Q: What is the target, and how does the starting design sit on it?

A: The target is a flavin reductase like domain-containing protein from Rhodocyclales, possibly just one domain of it. The binder is a nanobody.

Target sequence: MLSQTDFIGCSSLYECEVEAIAEHEHVPMSVAVVIGENLLTTQDGVLCLHKMVIEDIEHAIESHDHDKALRFAETYKFVSERHPLKPGSQSRH

Starting nanobody: QVQLQESGGGLVQAGGSLRLSCAASGSLSRFNLVGWYRQAPGKQREFVAISILGLLLYAGSVKGRFTISRDNAKNTVYLQMNSLEPEDTAVYYCNVGNPDSSYWGQGTQVTVSA

Co-folded model of the target and the binder:
Amino acid sequence: MLSQTDFIGCSSLYECEVEAIAEHEHVPMSVAVVIGENLLTTQDGVLCLHKMVIEDIEHAIESHDHDKALRFAETYKFVSERHPLKPGSQSRH
Amino acid sequence: QVQLQESGGGLVQAGGSLRLSCAASGSLSRFNLVGWYRQAPGKQREFVAISILGLLLYAGSVKGRFTISRDNAKNTVYLQMNSLEPEDTAVYYCNVGNPDSSYWGQGTQVTVSA
């Protein structure tokens, strides 16, 4: 767990992760924080977060927005490192 | 500035295969986004396959049938297209980019006959 200075008003979320959720759900950042906190409580929620970020990348690519696509791709690499999927339950560190 | 040249398009029967090539006039390794888009007549251009920061993404309609790859020694990116369907008929464009730059090829026609 990183320090509070690396999070947006929450325990486990970075600004880039909240931005990806906000983009995907079309909600303000304050709502996206709540969604993200909820998603991180289960393995299905973590999988959903992965899908949201991938879909944000795909949508940005479809819209020819290379800057946004690259930002979300960086976010996805970050999400994959912090919240890995599958082989270990939720314990891969 | 980089110049991109696509090749490998043509006419193929359904179920067939084609391999598209995109040769770059400079090093491809400096681009964070490399990929293929396509546009059929009367439709919007759509992505087909891209490599972005090492992540490979495919449009749902081509997943499992198409494969993007690159050969950095030849500064060339490829699109291997298998199990082609008439719906794959389009002009295919190579694209490379970074946050503030984007370069496109002129396109190569792929036509899949029933």
């Amino acid at each position: 767990m990183l320090s509070q200075t690396d999070f947006i008003g929450c325990s486990s979320l970075y600004e880039c992760e909240v931005e990806a959720i906000a983009e995907h759900e079309h909600v303000p950042m304050s709502v996206a924080v709540v969604i993200g906190e909820n998603l991180l409580t289960t393995q299905d929620g973590v999988l959903c977060l992965h899908k949201m970020v991938i879909e944000d990348i795909e949508h940005a690519i479809e819209s020819h927005d290379h800057d946004k696509a690259l930002r979300f791709a960086e976010t996805y690499k970050f999400v994959s490192e912090r919240h890995p999927l599958k082989p270990g339950s939720q314990s891969r560190h | 500035q980089v110049q991109l040249q696509e090749s490998g398009g043509g006419l193929v029967q359904a179920g067939g295969s084609l391999r598209l090539s995109c040769a770059a006039s400079g090093s491809l390794s400096r681009f964070n986004l490399v990929g293929w888009y396509r546009q059929a007549p009367g439709k919007q251009r759509e992505f087909v396959a891209i490599s972005i920061l090492g992540l490979l993404l495919y449009a749902g309609s081509v997943k499992g049938r198409f494969t993007i790859s690159r050969d950095n020694a030849k500064n060339t990116v490829y699109l291997q297209m298998n199990s082609l369907e008439p719906e794959d008929t389009a002009v295919y464009y190579c694209n490379v980019g970074n946050p503030d730059s984007s370069y496109w090829g002129q396109g190569t026609q792929v036509t899949v006959s029933a």

Numbering is sequential along each chain, with no antibody scheme. All structures and outcomes here come from computation, not experiment.

The nanobody covers a largely helical patch. In its CDR2, Ile50 meets target Ile61, Ile52 and Leu53 cover the target's Ala69 to Glu74 stretch, and Leu55 and Leu57 share target Ile54. Framework residues Tyr37, Arg45 and Phe47 rest against target Ile61, Glu62 and His64. Target His66 touches CDR1's Leu33 and hydrogen-bonds to CDR3's Asn95. Each mutant is built on, and compared with, the best design so far, the incumbent.

Q: Is Leu55Ser with Tyr58Lys expected to enhance or reduce affinity?

A: It is expected to reduce it greatly, and no reliable pose emerges. CDR2's Leu55 lies against target Ile54 and Tyr76, while Tyr58 only grazes target Glu58. Small, polar serine probably cannot replace that hydrophobic contact, though the lysine may also matter.

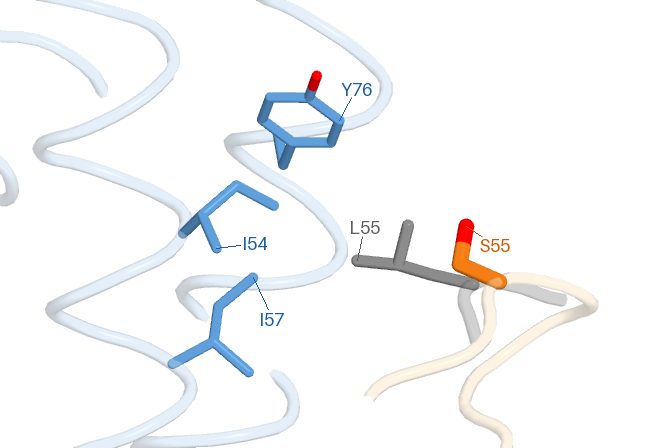
Leu55Ser, overlaid on the earlier pose, by target Ile54, Ile57 and Tyr76, with the old side chain gray, the new one orange and target residues blue. Here and below, any dashes link polar atoms that lie close in one sampled model; the description keeps to bonds found in a majority of the models.

Q: Does Ile52Leu with Leu53Ile give the target a stronger predicted partner?

A: No, a roughly equivalent one, so the incumbent stays. Both isomers keep the existing contacts, and Ile53 adds packing and a backbone hydrogen bond with target Lys77. Binder Asn32 reaches target Leu70, but Tyr37 leaves target His64 and Asn95 loses its bond to target His66. The gains and losses appear to cancel.

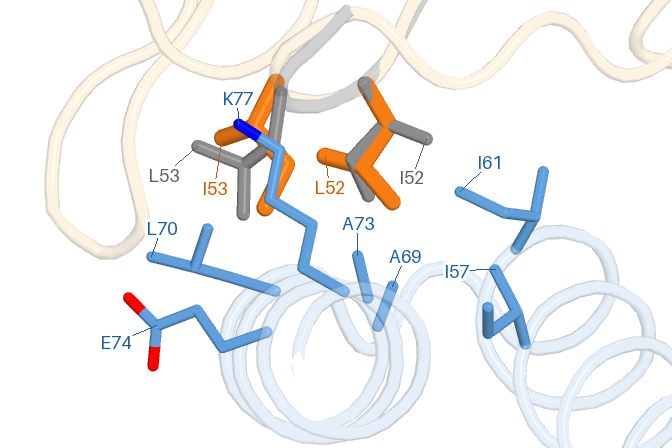
Ile52Leu and Leu53Ile with target residues including Ala69, Leu70, Ala73 and Lys77.

Q: Does Ile52Tyr with Asp100Ser improve predicted recognition?

A: No, it worsens sharply, leaving no trustworthy pose. Serine removes CDR3's Asp100 from beside the like-charged target Asp67, which ought to help. But Ile52 fits against target Ala69, Leu70 and Ala73, where a tyrosine ring may be too bulky.

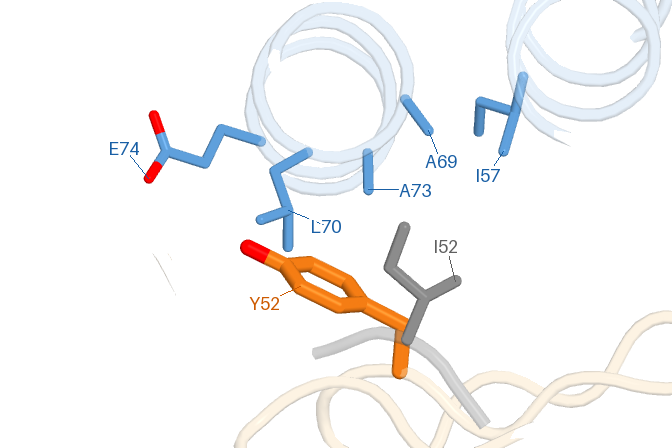
Ile52Tyr, overlaid on the earlier pose, near target Ala69, Leu70 and Ala73.

Q: What is the expected effect of Leu33Ile with Ile52Phe on affinity?

A: A large reduction, with no dependable placement. Binder Leu33 touches target His66, and isoleucine's earlier branching could disturb that. Position 52 again receives a ring, suggesting limited room against the helix, although neither mutation is tested alone.

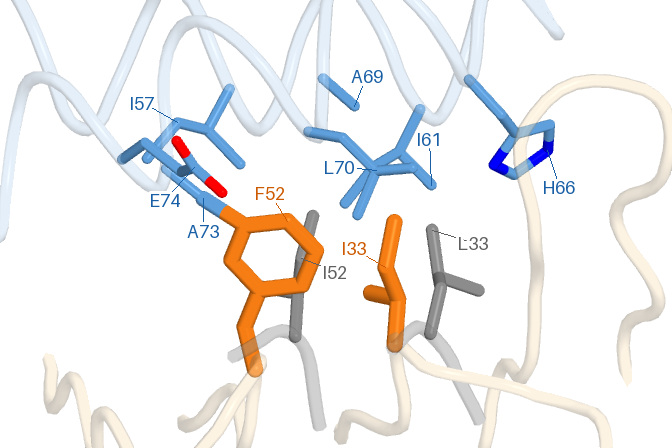
Leu33Ile and Ile52Phe with target residues including His66, Ala69, Leu70 and Ala73.

Q: Would Leu33Trp with Ser102Gly make a stronger partner?

A: Yes, it is predicted to be stronger, and it becomes the incumbent. Trp33 keeps target His66 and extends to Ala69, plausibly through its broad ring. Gly102 gives up serine's faint touch on that histidine.

Binder Pro99 now packs against target His66, Asp100 hydrogen-bonds to it, and binder Lys63 forms a salt bridge with target Glu58. Meanwhile binder Tyr37, Ile52 and Leu55 lose target His64, Ala69 and Ile54, respectively. The credit belongs to the pair.

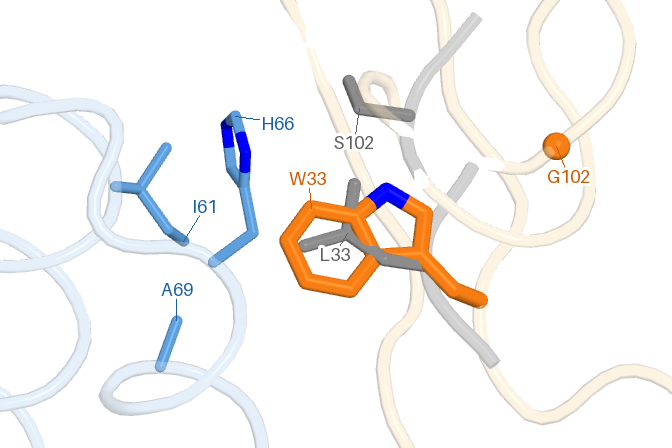
Leu33Trp and Ser102Gly with target Ile61, His66 and Ala69.

Q: Does modelled recognition improve with Leu53Asn and Leu57Thr?

A: No, it deteriorates badly, and the pose becomes uncertain. Binder Leu53 covers target Leu70, Ala73 and Glu74, and binder Leu57 meets target Ile57. Two shorter, polar side chains probably strip too much from CDR2's hydrophobic face.

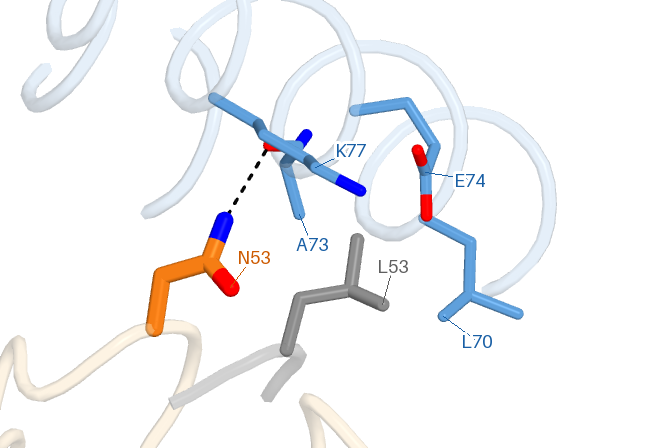
Leu53Asn beside target Leu70, Ala73, Glu74 and Lys77.

Q: Should Gly54Arg with Gly102Asn raise or lower affinity?

A: It is expected to lower it steeply, with no convincing pose. Neither binder glycine touches the target consistently, so contacts do not explain this. CDR2 or CDR3 may need a backbone shape that glycine allows.

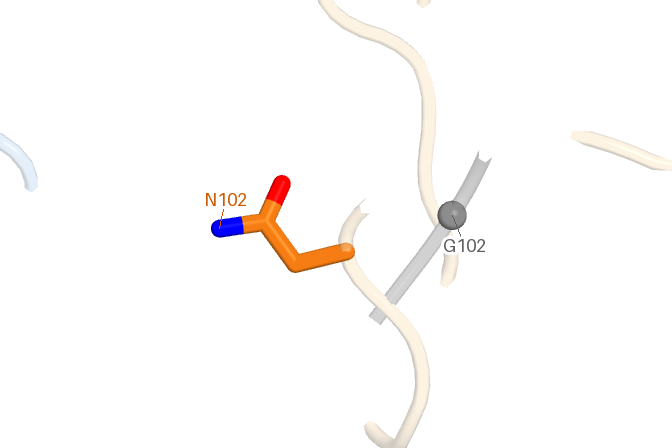
Gly102Asn, with no target residue near enough to draw.

Q: Is Leu56Ile with Pro99Lys predicted to be a stronger partner than the incumbent?

A: Yes, stronger, and both mutations are carried forward. Binder position 56 has no stable target contact either way. Lys99 trades proline's packing on target His66 for a light touch on Asp67 and Leu70, and its positive charge may suit that aspartate.

Binder Asn32 and Trp33 gain target Leu70, and Tyr37 hydrogen-bonds to the backbone of target Ile61. Trp33 leaves target Ala69, and the Lys63 salt bridge and Asp100's bond to target His66 disappear. The benefit may come from this general resettling.

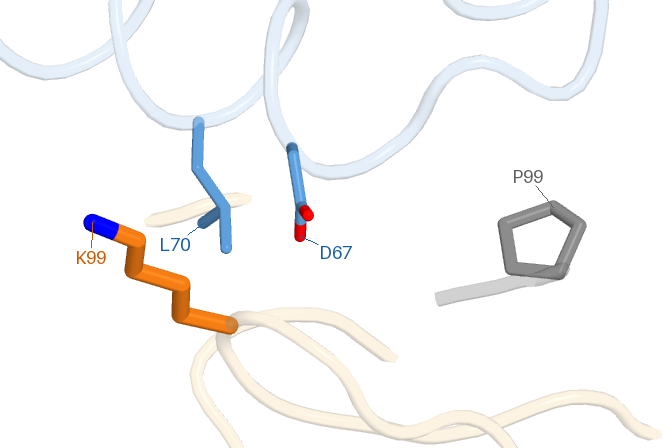
Pro99Lys near target Asp67 and Leu70, with the old binder overlaid on the new pose.

Q: Does Leu53Trp with Ser101Gly confer better predicted recognition?

A: No, much worse. Trp53 retains target Leu70 and Ala73 but loses Glu74, and binder Leu55 slips off target Ile54. Position 101 in CDR3 has no lasting contact before or after. Binder Asp100 loses both a backbone hydrogen bond and a like-charge encounter with target Asp67. The large ring may unsettle CDR2.

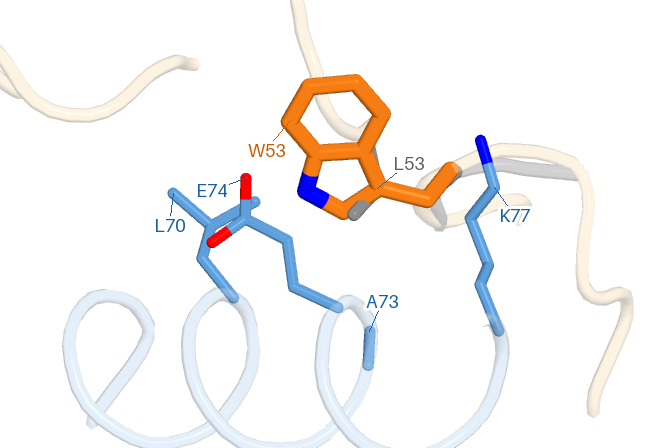
Leu53Trp with target Leu70, Ala73, Glu74 and Lys77.

Q: And Leu53Trp with Gly102Asn: enhancing or reducing?

A: Expected to be strongly reducing. This time Trp53 keeps all of leucine's partners, Asn102 brushes target His66, and binder Asp100 again parts from target Asp67. The contacts explain little, but tryptophan is common to both of these mutants, which casts suspicion on it.

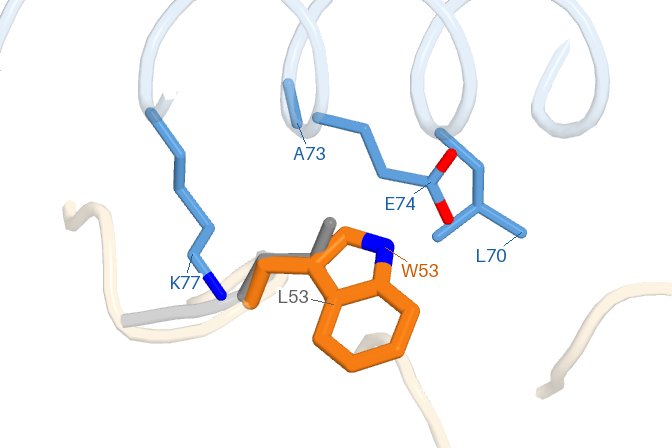
Leu53Trp, in the mutant carrying Gly102Asn, by target Leu70, Ala73, Glu74 and Lys77.

Q: Does Asn32Phe with Asn95His offer the target a stronger partner?

A: No, a far weaker one in the prediction. Phe32 in CDR1 sits against target Leu70 as asparagine does, and position 95 only skims target His66 with either side chain. The larger residues gain no new partners, and the contacts leave the drop unexplained.

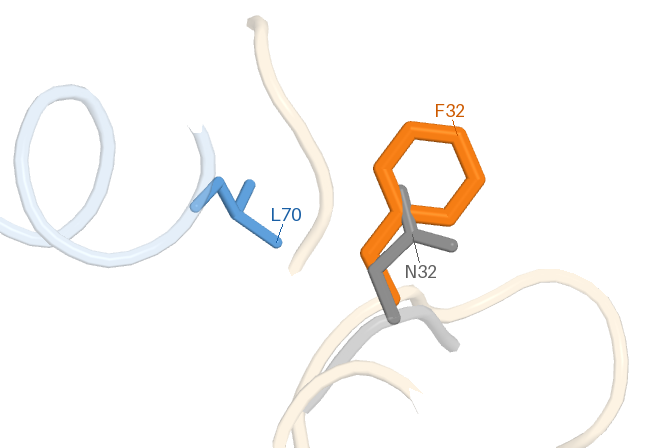
Asn32Phe next to target Leu70.

Q: Is recognition predicted to improve with Trp33Leu and Leu53Trp?

A: No, it falls heavily, and no credible pose remains. Returning to leucine removes the ring that spans target His66 and Leu70, while position 53 again carries tryptophan against the helix. The binder seems to accommodate bulk at 33 better than at 53.

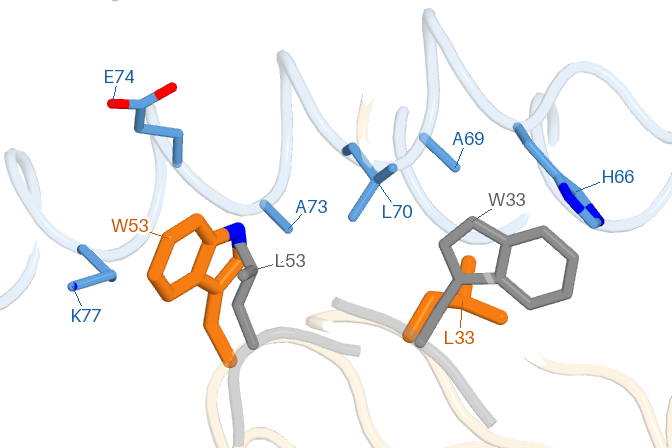
Trp33Leu and Leu53Trp with target residues including His66, Leu70, Ala73 and Glu74.

Q: Which way is Ile52Thr with Asn95Arg expected to move affinity?

A: Down, and the nanobody adopts a different pose. Thr52 hydrogen-bonds to target Glu25 in place of isoleucine's packing on Ala69, Leu70 and Ala73. Arg95 leaves target His66 and just reaches Ser30 and Val31. Losing a hydrophobic anchor or adding a long, charged side chain could each disfavor the original site.

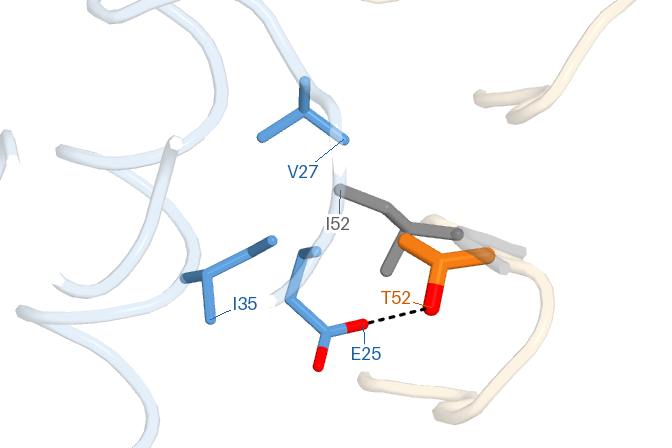
Ile52Thr near target Glu25, Val27 and Ile35, with the old binder overlaid on the new pose.

Q: Would the target find a stronger partner in Asn32Met with Leu53Tyr?

A: No, the predicted partner is much weaker. Met32 keeps target Leu70, but Tyr53 loses it, holding only Ala73 and Glu74. Binder Leu55 also comes off target Ile54. A ring at 53 again seems a poor fit, though methionine may contribute.

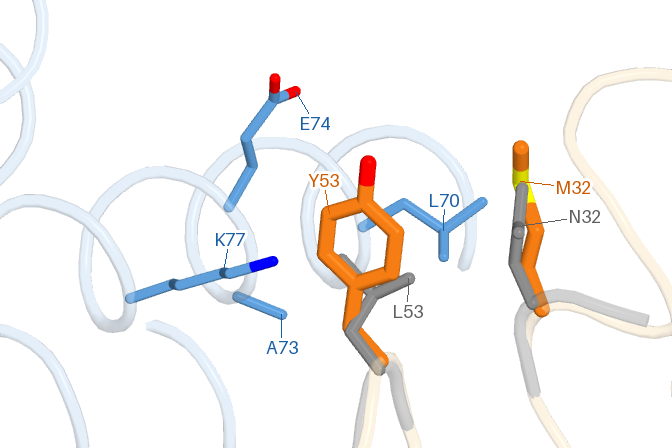
Asn32Met and Leu53Tyr with target Leu70, Ala73, Glu74 and Lys77.

Q: Do Asn32Lys and Leu55Tyr improve computed recognition?

A: No, it worsens greatly. Lys32 stays on target Leu70 and adds a salt bridge with Glu74, while Tyr55 keeps target Tyr76 but loses Ile54. An exposed salt bridge often adds little, and the ring may sit less snugly than leucine.

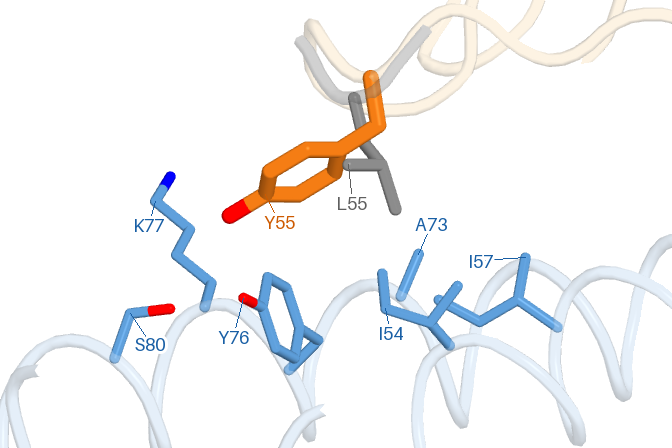
Leu55Tyr with target residues including Ile54, Ala73 and Tyr76.

Q: Is Leu55Ile with Ser101Gly expected to be enhancing or reducing?

A: Expected to be enhancing, and this is the new incumbent. Ile55 keeps target Tyr76 and exchanges Ile54 for Ala73, so losing Ile54 is evidently tolerable. A compact, branched side chain may nestle better against the helix.

Gly101 makes no steady contact, and binder Asp100 sheds its backbone bond and its charge repulsion with target Asp67. Either mutation could be helping. Ser101Gly also accompanied Leu53Trp, which strengthens the case against that tryptophan.

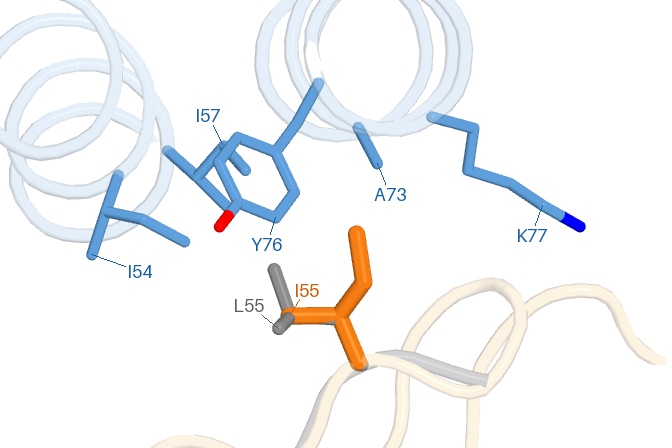
Leu55Ile with target residues including Ile54, Ala73 and Tyr76.

Q: Does Trp33Gln with Ile55Phe yield a stronger predicted partner?

A: No, a far weaker one, without a reliable pose. Glutamine lacks the broad surface that Trp33 presents to target His66 and Leu70, and phenylalanine may crowd the spot where Ile55 meets target Ala73 and Tyr76. Their effects cannot be separated.

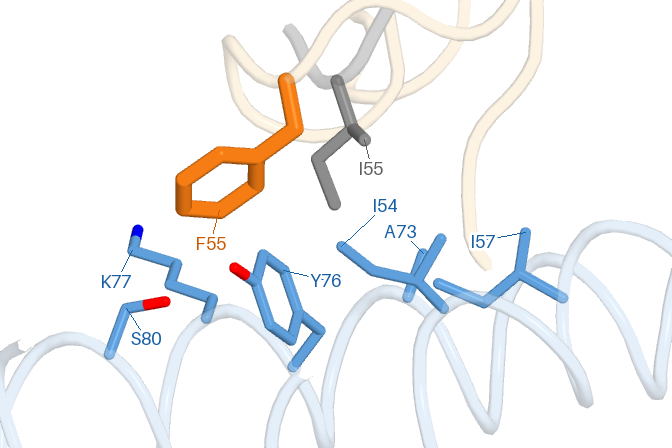
Ile55Phe with target residues including Ile54, Ala73 and Tyr76.

Q: Which design is best overall?

A: The one carrying Leu33Trp, Leu55Ile, Leu56Ile, Pro99Lys, Ser101Gly and Ser102Gly. It is predicted to bind far better than the start, although confidence in its modelled interface is only moderate.

Final nanobody: QVQLQESGGGLVQAGGSLRLSCAASGSLSRFNWVGWYRQAPGKQREFVAISILGIILYAGSVKGRFTISRDNAKNTVYLQMNSLEPEDTAVYYCNVGNKDGGYWGQGTQVTVSA

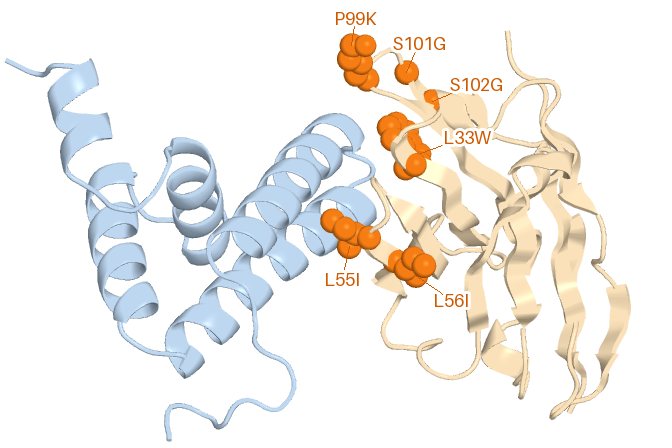
The final complex, with the target pale blue, the binder pale orange and side chains that differ from the start as orange spheres.

Q: What does this target want from a binder?

A: The predictions favor a medium-sized aliphatic face on CDR2. Binder positions 52 and 53 take isoleucine or leucine against target Ala69, Leu70, Ala73 and Glu74. Ile55 meets target Ala73 and Tyr76, Leu57 covers target Ile54, Ile57 and Glu58, and Ile50 meets target Ile61.

In CDR1 they favor tryptophan at 33, across target His66 and Leu70, with Asn32 beside it. Binder Asn95 and Tyr37 hydrogen-bond to target His66, while Arg45 and Phe47 hold target His64, Ile61 and Glu62. Those framework contacts are never varied. Lys99, Gly101 and Gly102 in CDR3 may help indirectly.

The predictions disfavor aromatic rings at 52, 53 and 55, small polar replacements in CDR2's hydrophobic face, larger residues at 32 and 95, and giving up the glycines at 54 and 102. Because every mutant carries a pair of mutations, these preferences are inferred from patterns, and are firmest where a pattern recurs.